Nanobody design against a DUF956 family protein

The target is a DUF956 family protein from Lactococcus sp. NH2-7C.

Target sequence: MELTAAASALIGAAVSGKLELGDEGFVFHYGKQNGGSSLFFAWSEIDKLELSISFRGRLKKIFAVFVRGNVFRFTSDEVSPILKLMRERIGSSKMIRARNLFSPFVIFGK

Starting nanobody, numbered sequentially along the chain: QVQLVESGGGLVQAGGSLRLSCAASGADLSTYIVTWFRQAPGKEREFVAAVFRSGGFATYLPSVKGRFTISRDNAKNTVYLQMSSLKPEDTAVYYCGGRSRGGYINLDDPDYWGQGTQVTVSS

In silico complex, binder last:
């Protein structure tokens, strides 16, 4: 099952791009349309994924992917279908709920 | 030692087609993510397409999506880039690269790549 969605990532700075979720993992494509950069994240290499719930109980548009000691933070208006597919690929045990209201995600996700 | 050799380039009129090949020796390409790049004179190298180890997932530069298809033939240890509806802006040296390492992978930075094959699209 595949999904393509607009997303932004915090890679030093906030950058806009697209997530493409596939069989082996997902790709974040960012930068200029004709010469941008692409990062691939294998499902098998992901240690955990943190999702955020707002003070009012809503799923925030931000999540973090932890891979081999690195953390990559993303936002997307399509966060719900993205996290559903990621859970199917990496398993519910790796989906961790973050409850920190003052995390960098709150600032990045504004 | 791993060697990648691109072939299939040439001169073609706009609207035409070419099929590039990336053949490997010294490594089994089925264990690699294989990426095509291109570089035109005076420009930075540009990601074009990648095919993943399963062979069922591929990703493309938006400007070539729908016109280019990347595929692999593991029996021949070869990856192809089928290019259709070619435009003058597709003129470049095309390189293939391979990468197998890491928890996350920058597709723009392969471990190996070849010497390239020239594609020239005339108007």
């Amino acid at each position: 099952m595949e999904l393509t969605a607009a997303a932004s990532a915090l890679i030093g700075a906030a950058v806009s791009g697209k997530l493409e979720l596939g069989d082996e993992g997902f790709v974040f494509h960012y930068g200029k349309q004709n010469g941008g950069s692409s990062l691939f994240f294998a499902w098998s290499e992901i240690d955990k994924l943190e999702l955020s719930i707002s003070f009012r109980g809503r799923l925030k548009k931000i999540f973090a992917v932890f891979v081999r000691g690195n953390v990559f933070r993303f936002t997307s208006d399509e966060v719900s279908p993205i996290l559903k597919l990621m859970r199917e690929r990496i398993g519910s045990s790796k989906m961790i709920r973050a409850r920190n209201l003052f995390s960098p995600f709150v600032i990045f996700g504004k | 030692q791993v060697q990648l050799v691109e072939s299939g380039g040439g001169l073609v009129q706009a609207g035409g087609s070419l099929r590039l090949s990336c053949a490997a020796s010294g490594a089994d390409l089925s264990t690699y993510i294989v990426t095509w790049f291109r570089q035109a004179p005076g420009k930075e190298r540009e990601f074009v397409a990648a095919v993943f180890r399963s062979g069922g997932f591929a990703t493309y530069l938006p400007s070539v999506k729908g016109r280019f298809t990347i595929s692999r033939d593991n029996a021949k240890n070869t990856v192809y880039l089928q290019m259709s509806s070619l435009k003058p802006e597709d003129t470049a040296v095309y390189y293939c690269g391979g990468r197998s390492r890491g928890g996350y992978i920058n597709l723009d930075d392969p471990d190996y790549w070849g010497q390239g094959t020239q594609v020239t699209v005339s108007s």

All structures and outcomes here are computed, and none has been tested in the laboratory.

Step 1. G102R in CDR3 leaves computed binding about level. The glycine only grazes target E45, whereas arginine lies against E45 and R68, and the backbone of binder G103 gains a hydrogen bond to E45. Repulsion from the similarly charged R68 may cancel the benefit. The starting design remains the current lead.

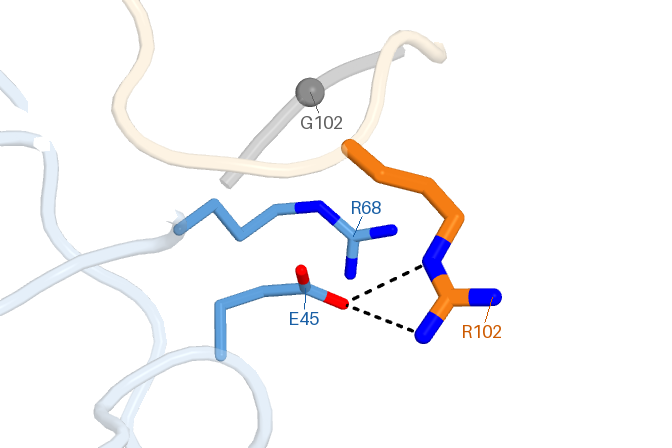
G102R beside target E45 and R68, with the old side chain gray, the new one orange and target residues blue. Only one of the repeated predictions is pictured each time, with dashes for its possible hydrogen bonds; only those that persist from model to model count as bonds in the text.

Step 2. With G56S/F57Q in CDR2, the nanobody is predicted to bind much more tightly. F57 rests against target E20, G22 and V27; glutamine keeps the G22 contact and hydrogen-bonds to the backbone of D23, E24 and G25. S56 only brushes target D23. An amide plausibly suits this exposed turn better than a ring, though neither replacement is tested alone. Both enter the current lead.

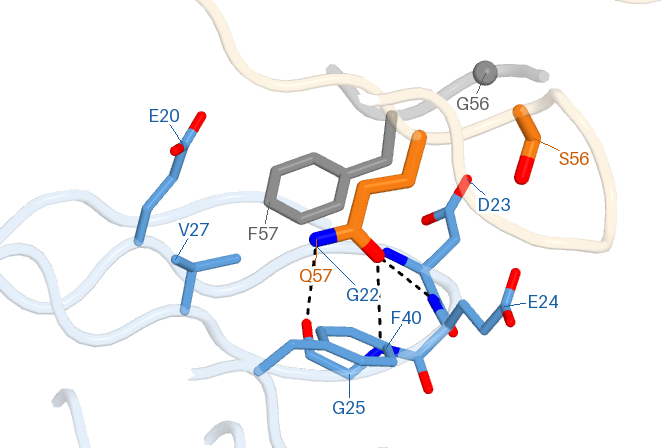
G56S/F57Q near target E20, G22, D23, E24, G25 and V27.

Step 3. Q57L/I105H sends computed binding sharply down, and the model cannot place the binder reliably. Leucine cannot form the side-chain hydrogen bonds of Q57, while histidine puts a polar ring where CDR3's I105 meets target F40. Either could be responsible, and both are dropped.

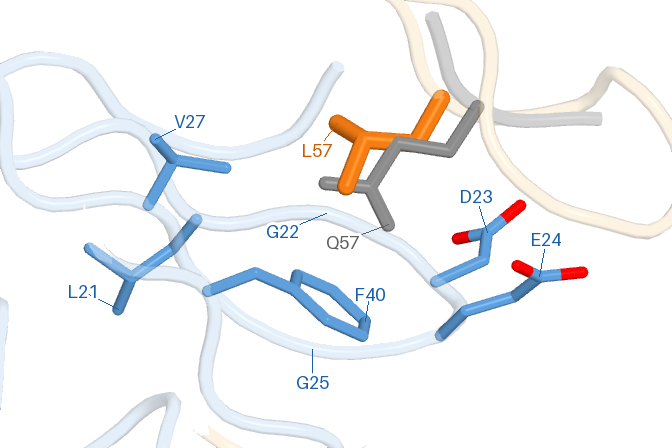
Q57L with target residues L21 through G25, V27 and F40.

Step 4. The Y104D variant is predicted to bind more weakly. In CDR3, the tyrosine covers target F41, V67, N70 and F72, a largely hydrophobic patch where the short, charged aspartate finds no lasting contact. A new salt bridge from binder K65 to target E20 apparently does not compensate. Y104 stays.

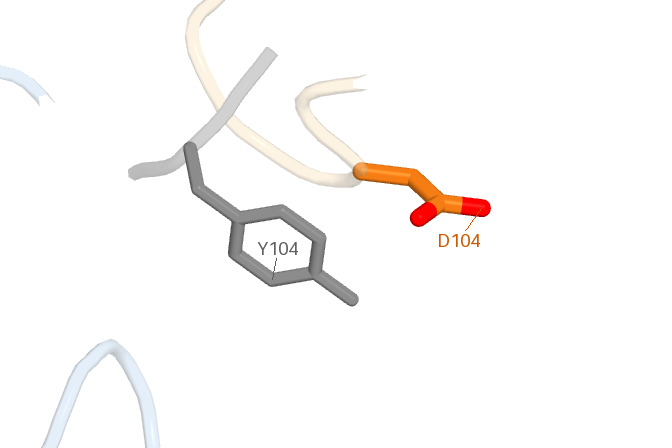
Y104D, with the old binder overlaid on the new pose and no target residue near enough to draw.

Step 5. Computed binding goes down with R53S/L107Y. Serine preserves the backbone hydrogen bond from CDR2 position 53 to target E24. In CDR3, L107 pairs backbone to backbone with target S38 and touches F40, but tyrosine instead meets G35 and G36, and binder D108 also loses its bond to S38. Disrupted pairing is the likelier cause, despite some gains around CDR2. Neither replacement is kept.

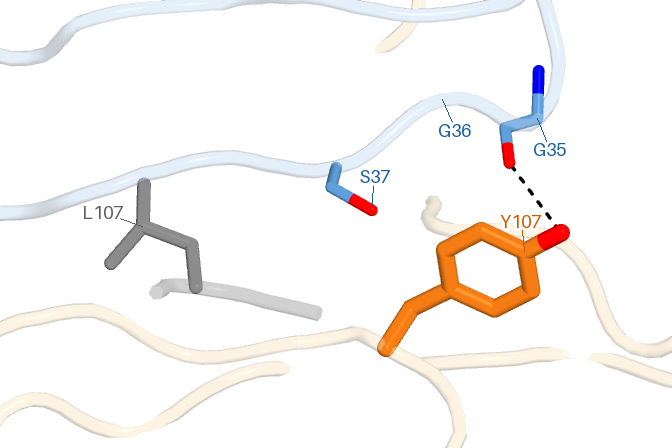
L107Y near target G35, G36 and S37, with the old binder overlaid on the new pose.

Step 6. I33L in CDR1 is predicted to bind worse. Both side chains contact target F40, so the contacts do not explain the drop; isoleucine's branching near the backbone may fit better. I33 is retained.

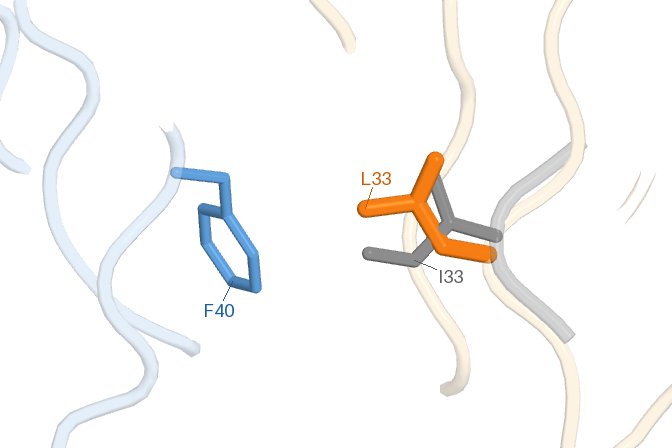
I33L beside target F40.

Step 7. For F52H/I105L, computed binding goes far down. F52 in CDR2 spans target E24, V27 and F40, while histidine reaches only F40. L105 keeps the backbone bond to F40 but loses the side-chain contact, and binder T59 gives up its hydrogen bonds to target E20 and H29. Poorer hydrophobic coverage may contribute, though the replacements cannot be separated. The current lead stands.

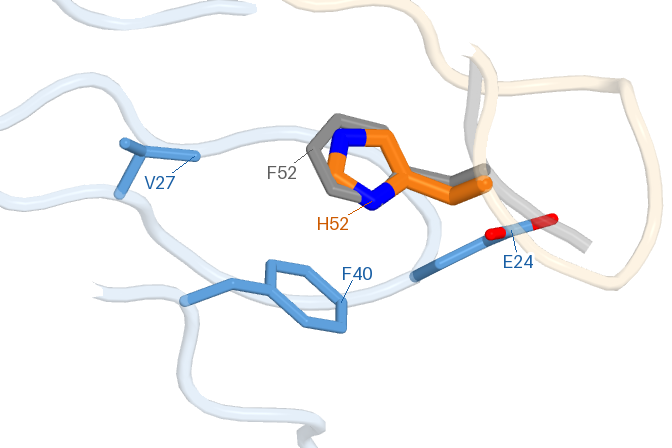
F52H with target E24, V27 and F40.

Step 8. I33K/Y104H is predicted to bind much more weakly. Lysine still touches target F40 but brings a charge to a nonpolar spot. Histidine holds target F41 and F72 while losing the tyrosine's reach to V67 and N70. Both changes could hurt, and both are discarded.

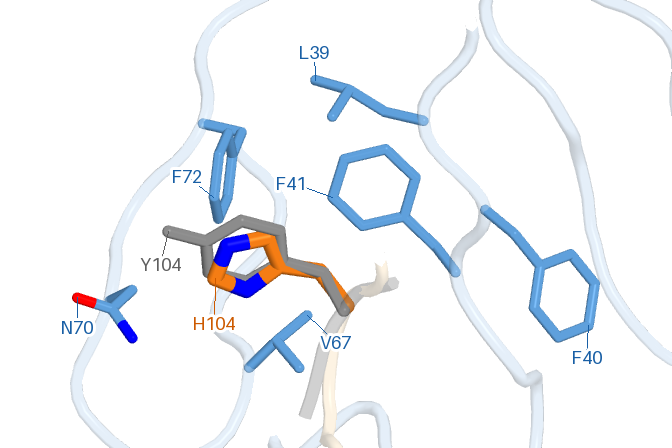
Y104H among target F41, V67, N70 and F72.

Step 9. F52R is predicted to bind far worse, with no dependable placement on the target. Although target E24 offers an opposite charge nearby, the phenylalanine's contact with V27 and F40 seems to matter more. F52 remains.

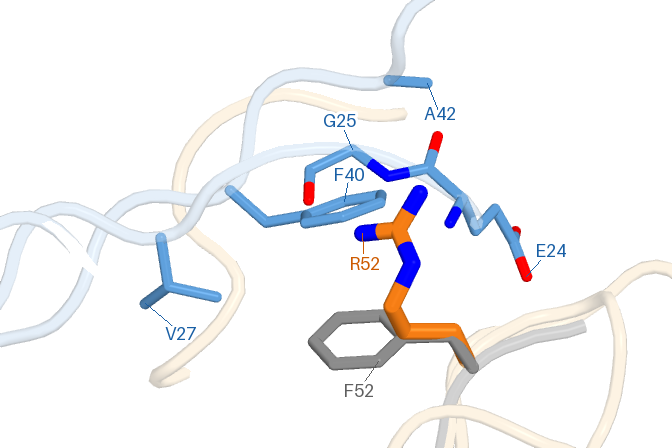
F52R overlaid on the earlier design's pose, near target E24, V27 and F40.

Step 10. R101Q in CDR3 makes computed binding go up. The arginine has no persistent target contact, whereas glutamine hydrogen-bonds to S44 and E45 in a short target helix. The backbone of binder G55 also gains a bond to target E24. The shorter, neutral side chain probably settles more readily here, and it joins the current lead.

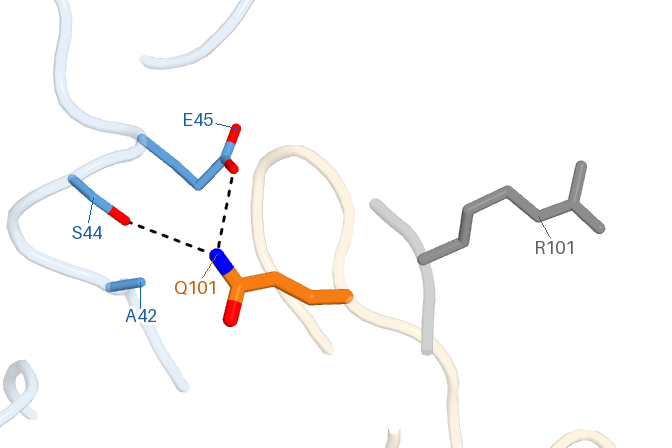
R101Q near target A42, S44 and E45.

Step 11. With G102R/I105V, the design is predicted to bind better. R102 lies against target R68 despite their like charges, and the backbone of binder G103 bonds to target E45 as Q101 lets go of it. Valine keeps the backbone bond to target F40 with less side-chain contact. G102R made no clear difference in step 1, but the lead has since changed, so the gain cannot be assigned to valine alone. Both are carried forward.

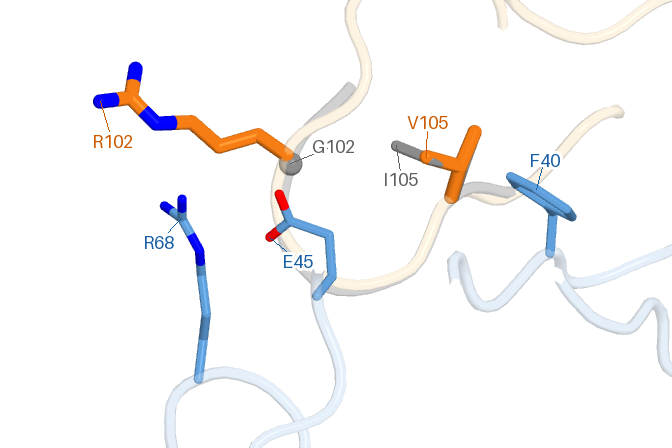
G102R/I105V with target F40, E45 and R68.

Step 12. Computed binding goes down for V105M/D108E in CDR3. Methionine restores side-chain contact with target F40, but the longer glutamate rests against target S37 and loses the aspartate's hydrogen bond to the S38 backbone. That loss may outweigh the added contact, or methionine may fit poorly. Neither is adopted.

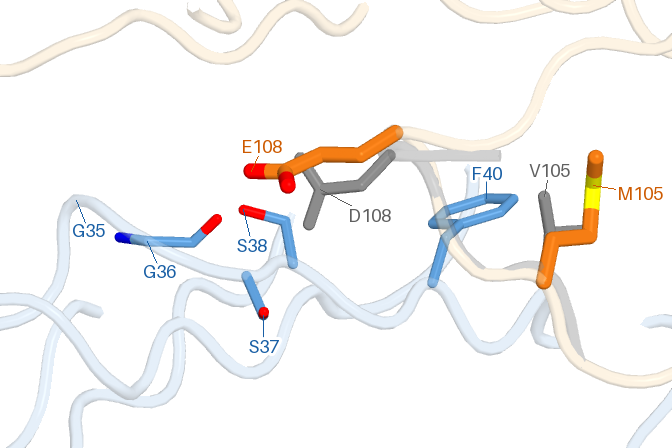
V105M/D108E along target G35 through S38 and F40.

Step 13. S54T in CDR2 has little effect on predicted binding. Threonine preserves serine's backbone and side-chain hydrogen bonds to target E24, and its extra contact there brings no evident benefit. S54 stays.

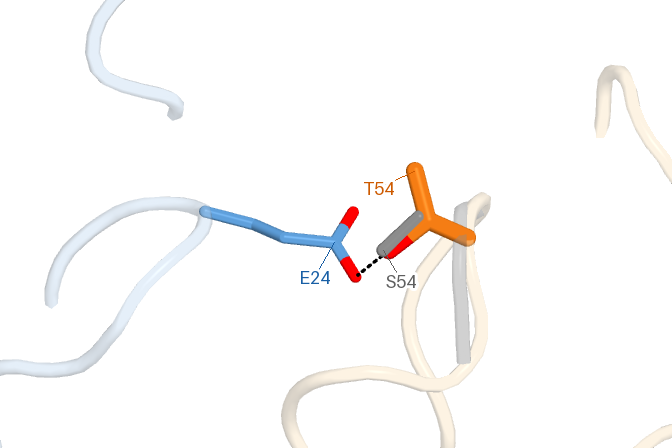
S54T beside target E24.

Step 14. T31D/I33V in CDR1 leaves computed binding essentially unchanged. Neither residue at position 31 engages the target steadily. V33 only skims target F40, but binder V105 now contacts that ring, perhaps making up the difference. Valine also shares isoleucine's branching, unlike the leucine of step 6. The current lead is kept.

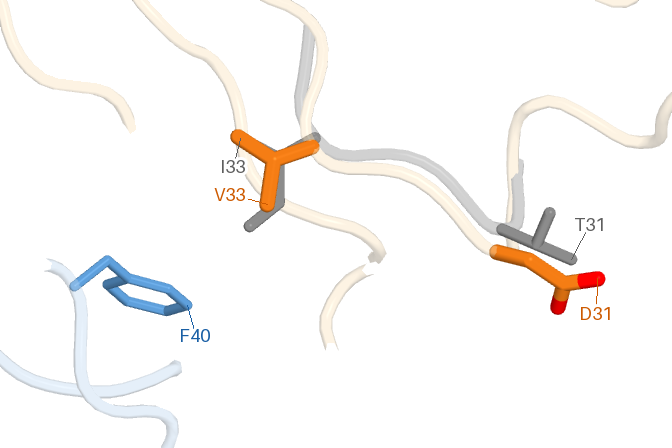
T31D/I33V near target F40.

Step 15. R99K in CDR3 is predicted to bind about as well as the current lead. The charge is conserved, and neither side chain holds a target contact. R99 is retained.

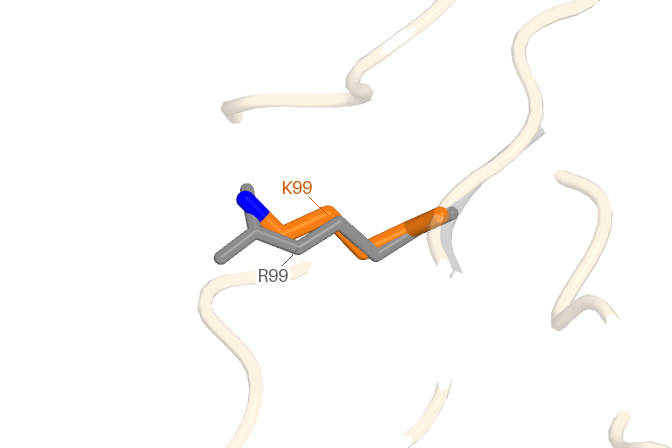
R99K, with no target residue near enough to draw.

Step 16. I33P/G103P drives computed binding steeply down. P33 still touches target F40. P103 meets target V67 and R68 but lacks a backbone NH, and the glycine's hydrogen bond to E45 disappears; binder Y104 also loses target N70. Either proline could distort its loop as well, and both are rejected.

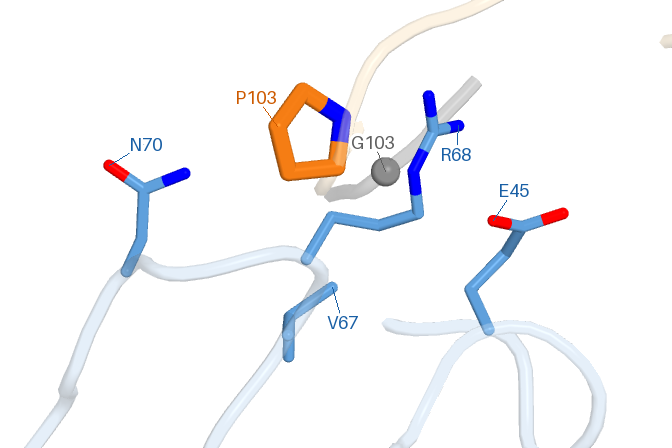
G103P among target E45, V67, R68 and N70.

Step 17. With R53K/S56Y, computed binding holds roughly steady. Lysine keeps the backbone bond to target E24. Tyrosine loses the bonds that S56 makes to E24 in the current lead, and binder G55 loses its own. The remaining CDR2 contacts may be enough to hold this turn. Neither replacement is taken up.

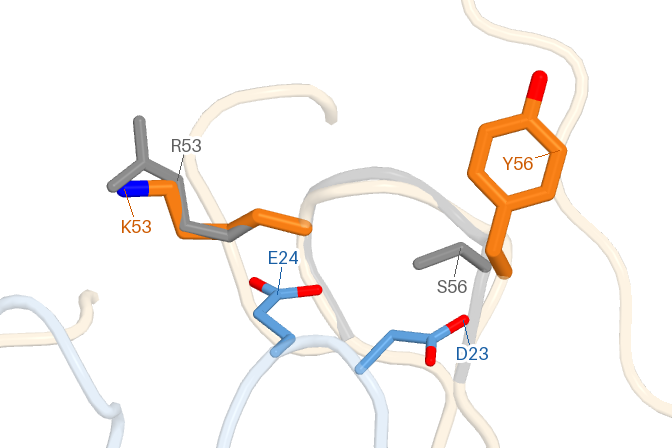
R53K/S56Y near target D23 and E24.

The best design overall comes from step 11 and carries G56S/F57Q/R101Q/G102R/I105V. It is predicted to bind far better than the starting nanobody, with a confidently modelled interface.

Final sequence: QVQLVESGGGLVQAGGSLRLSCAASGADLSTYIVTWFRQAPGKEREFVAAVFRSGSQATYLPSVKGRFTISRDNAKNTVYLQMSSLKPEDTAVYYCGGRSQRGYVNLDDPDYWGQGTQVTVSS

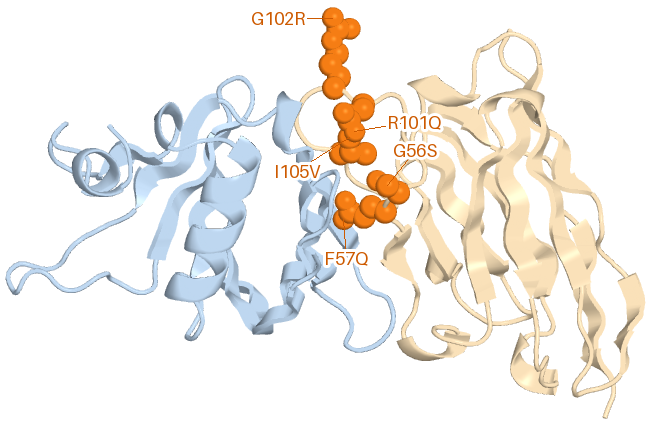
The final complex, with the target pale blue, the binder pale orange and side chains that differ from the start as orange spheres.

The predictions favor a binder that combines hydrophobic coverage with backbone hydrogen bonds. Around target V27 and F40, they favor phenylalanine at binder position 52 and a beta-branched, nonpolar residue at 33. The target's F41 and F72 patch suits a large aromatic such as Y104. CDR3 pairs with the target's S38 to F40 strand through V105 and L107, supported by the short acid D108, while the G103 backbone reaches target E45. Glutamine is preferred to arginine at binder position 101, although in the final model its contact is with target A42.

At the target's G22 to G25 turn, the predictions favor polar partners: glutamine at binder position 57 and a small hydroxyl side chain at 54, with T59 bonding to nearby target E20 and H29. Binder positions 31, 56 and 99 appear more tolerant. They disfavor arginine at 52, aspartate at 104 and leucine at 33. With less certainty, since these come only in pairs, they also argue against prolines at 33 and 103, histidine at the hydrophobic contacts, leucine at 57, and larger residues at 107 and 108.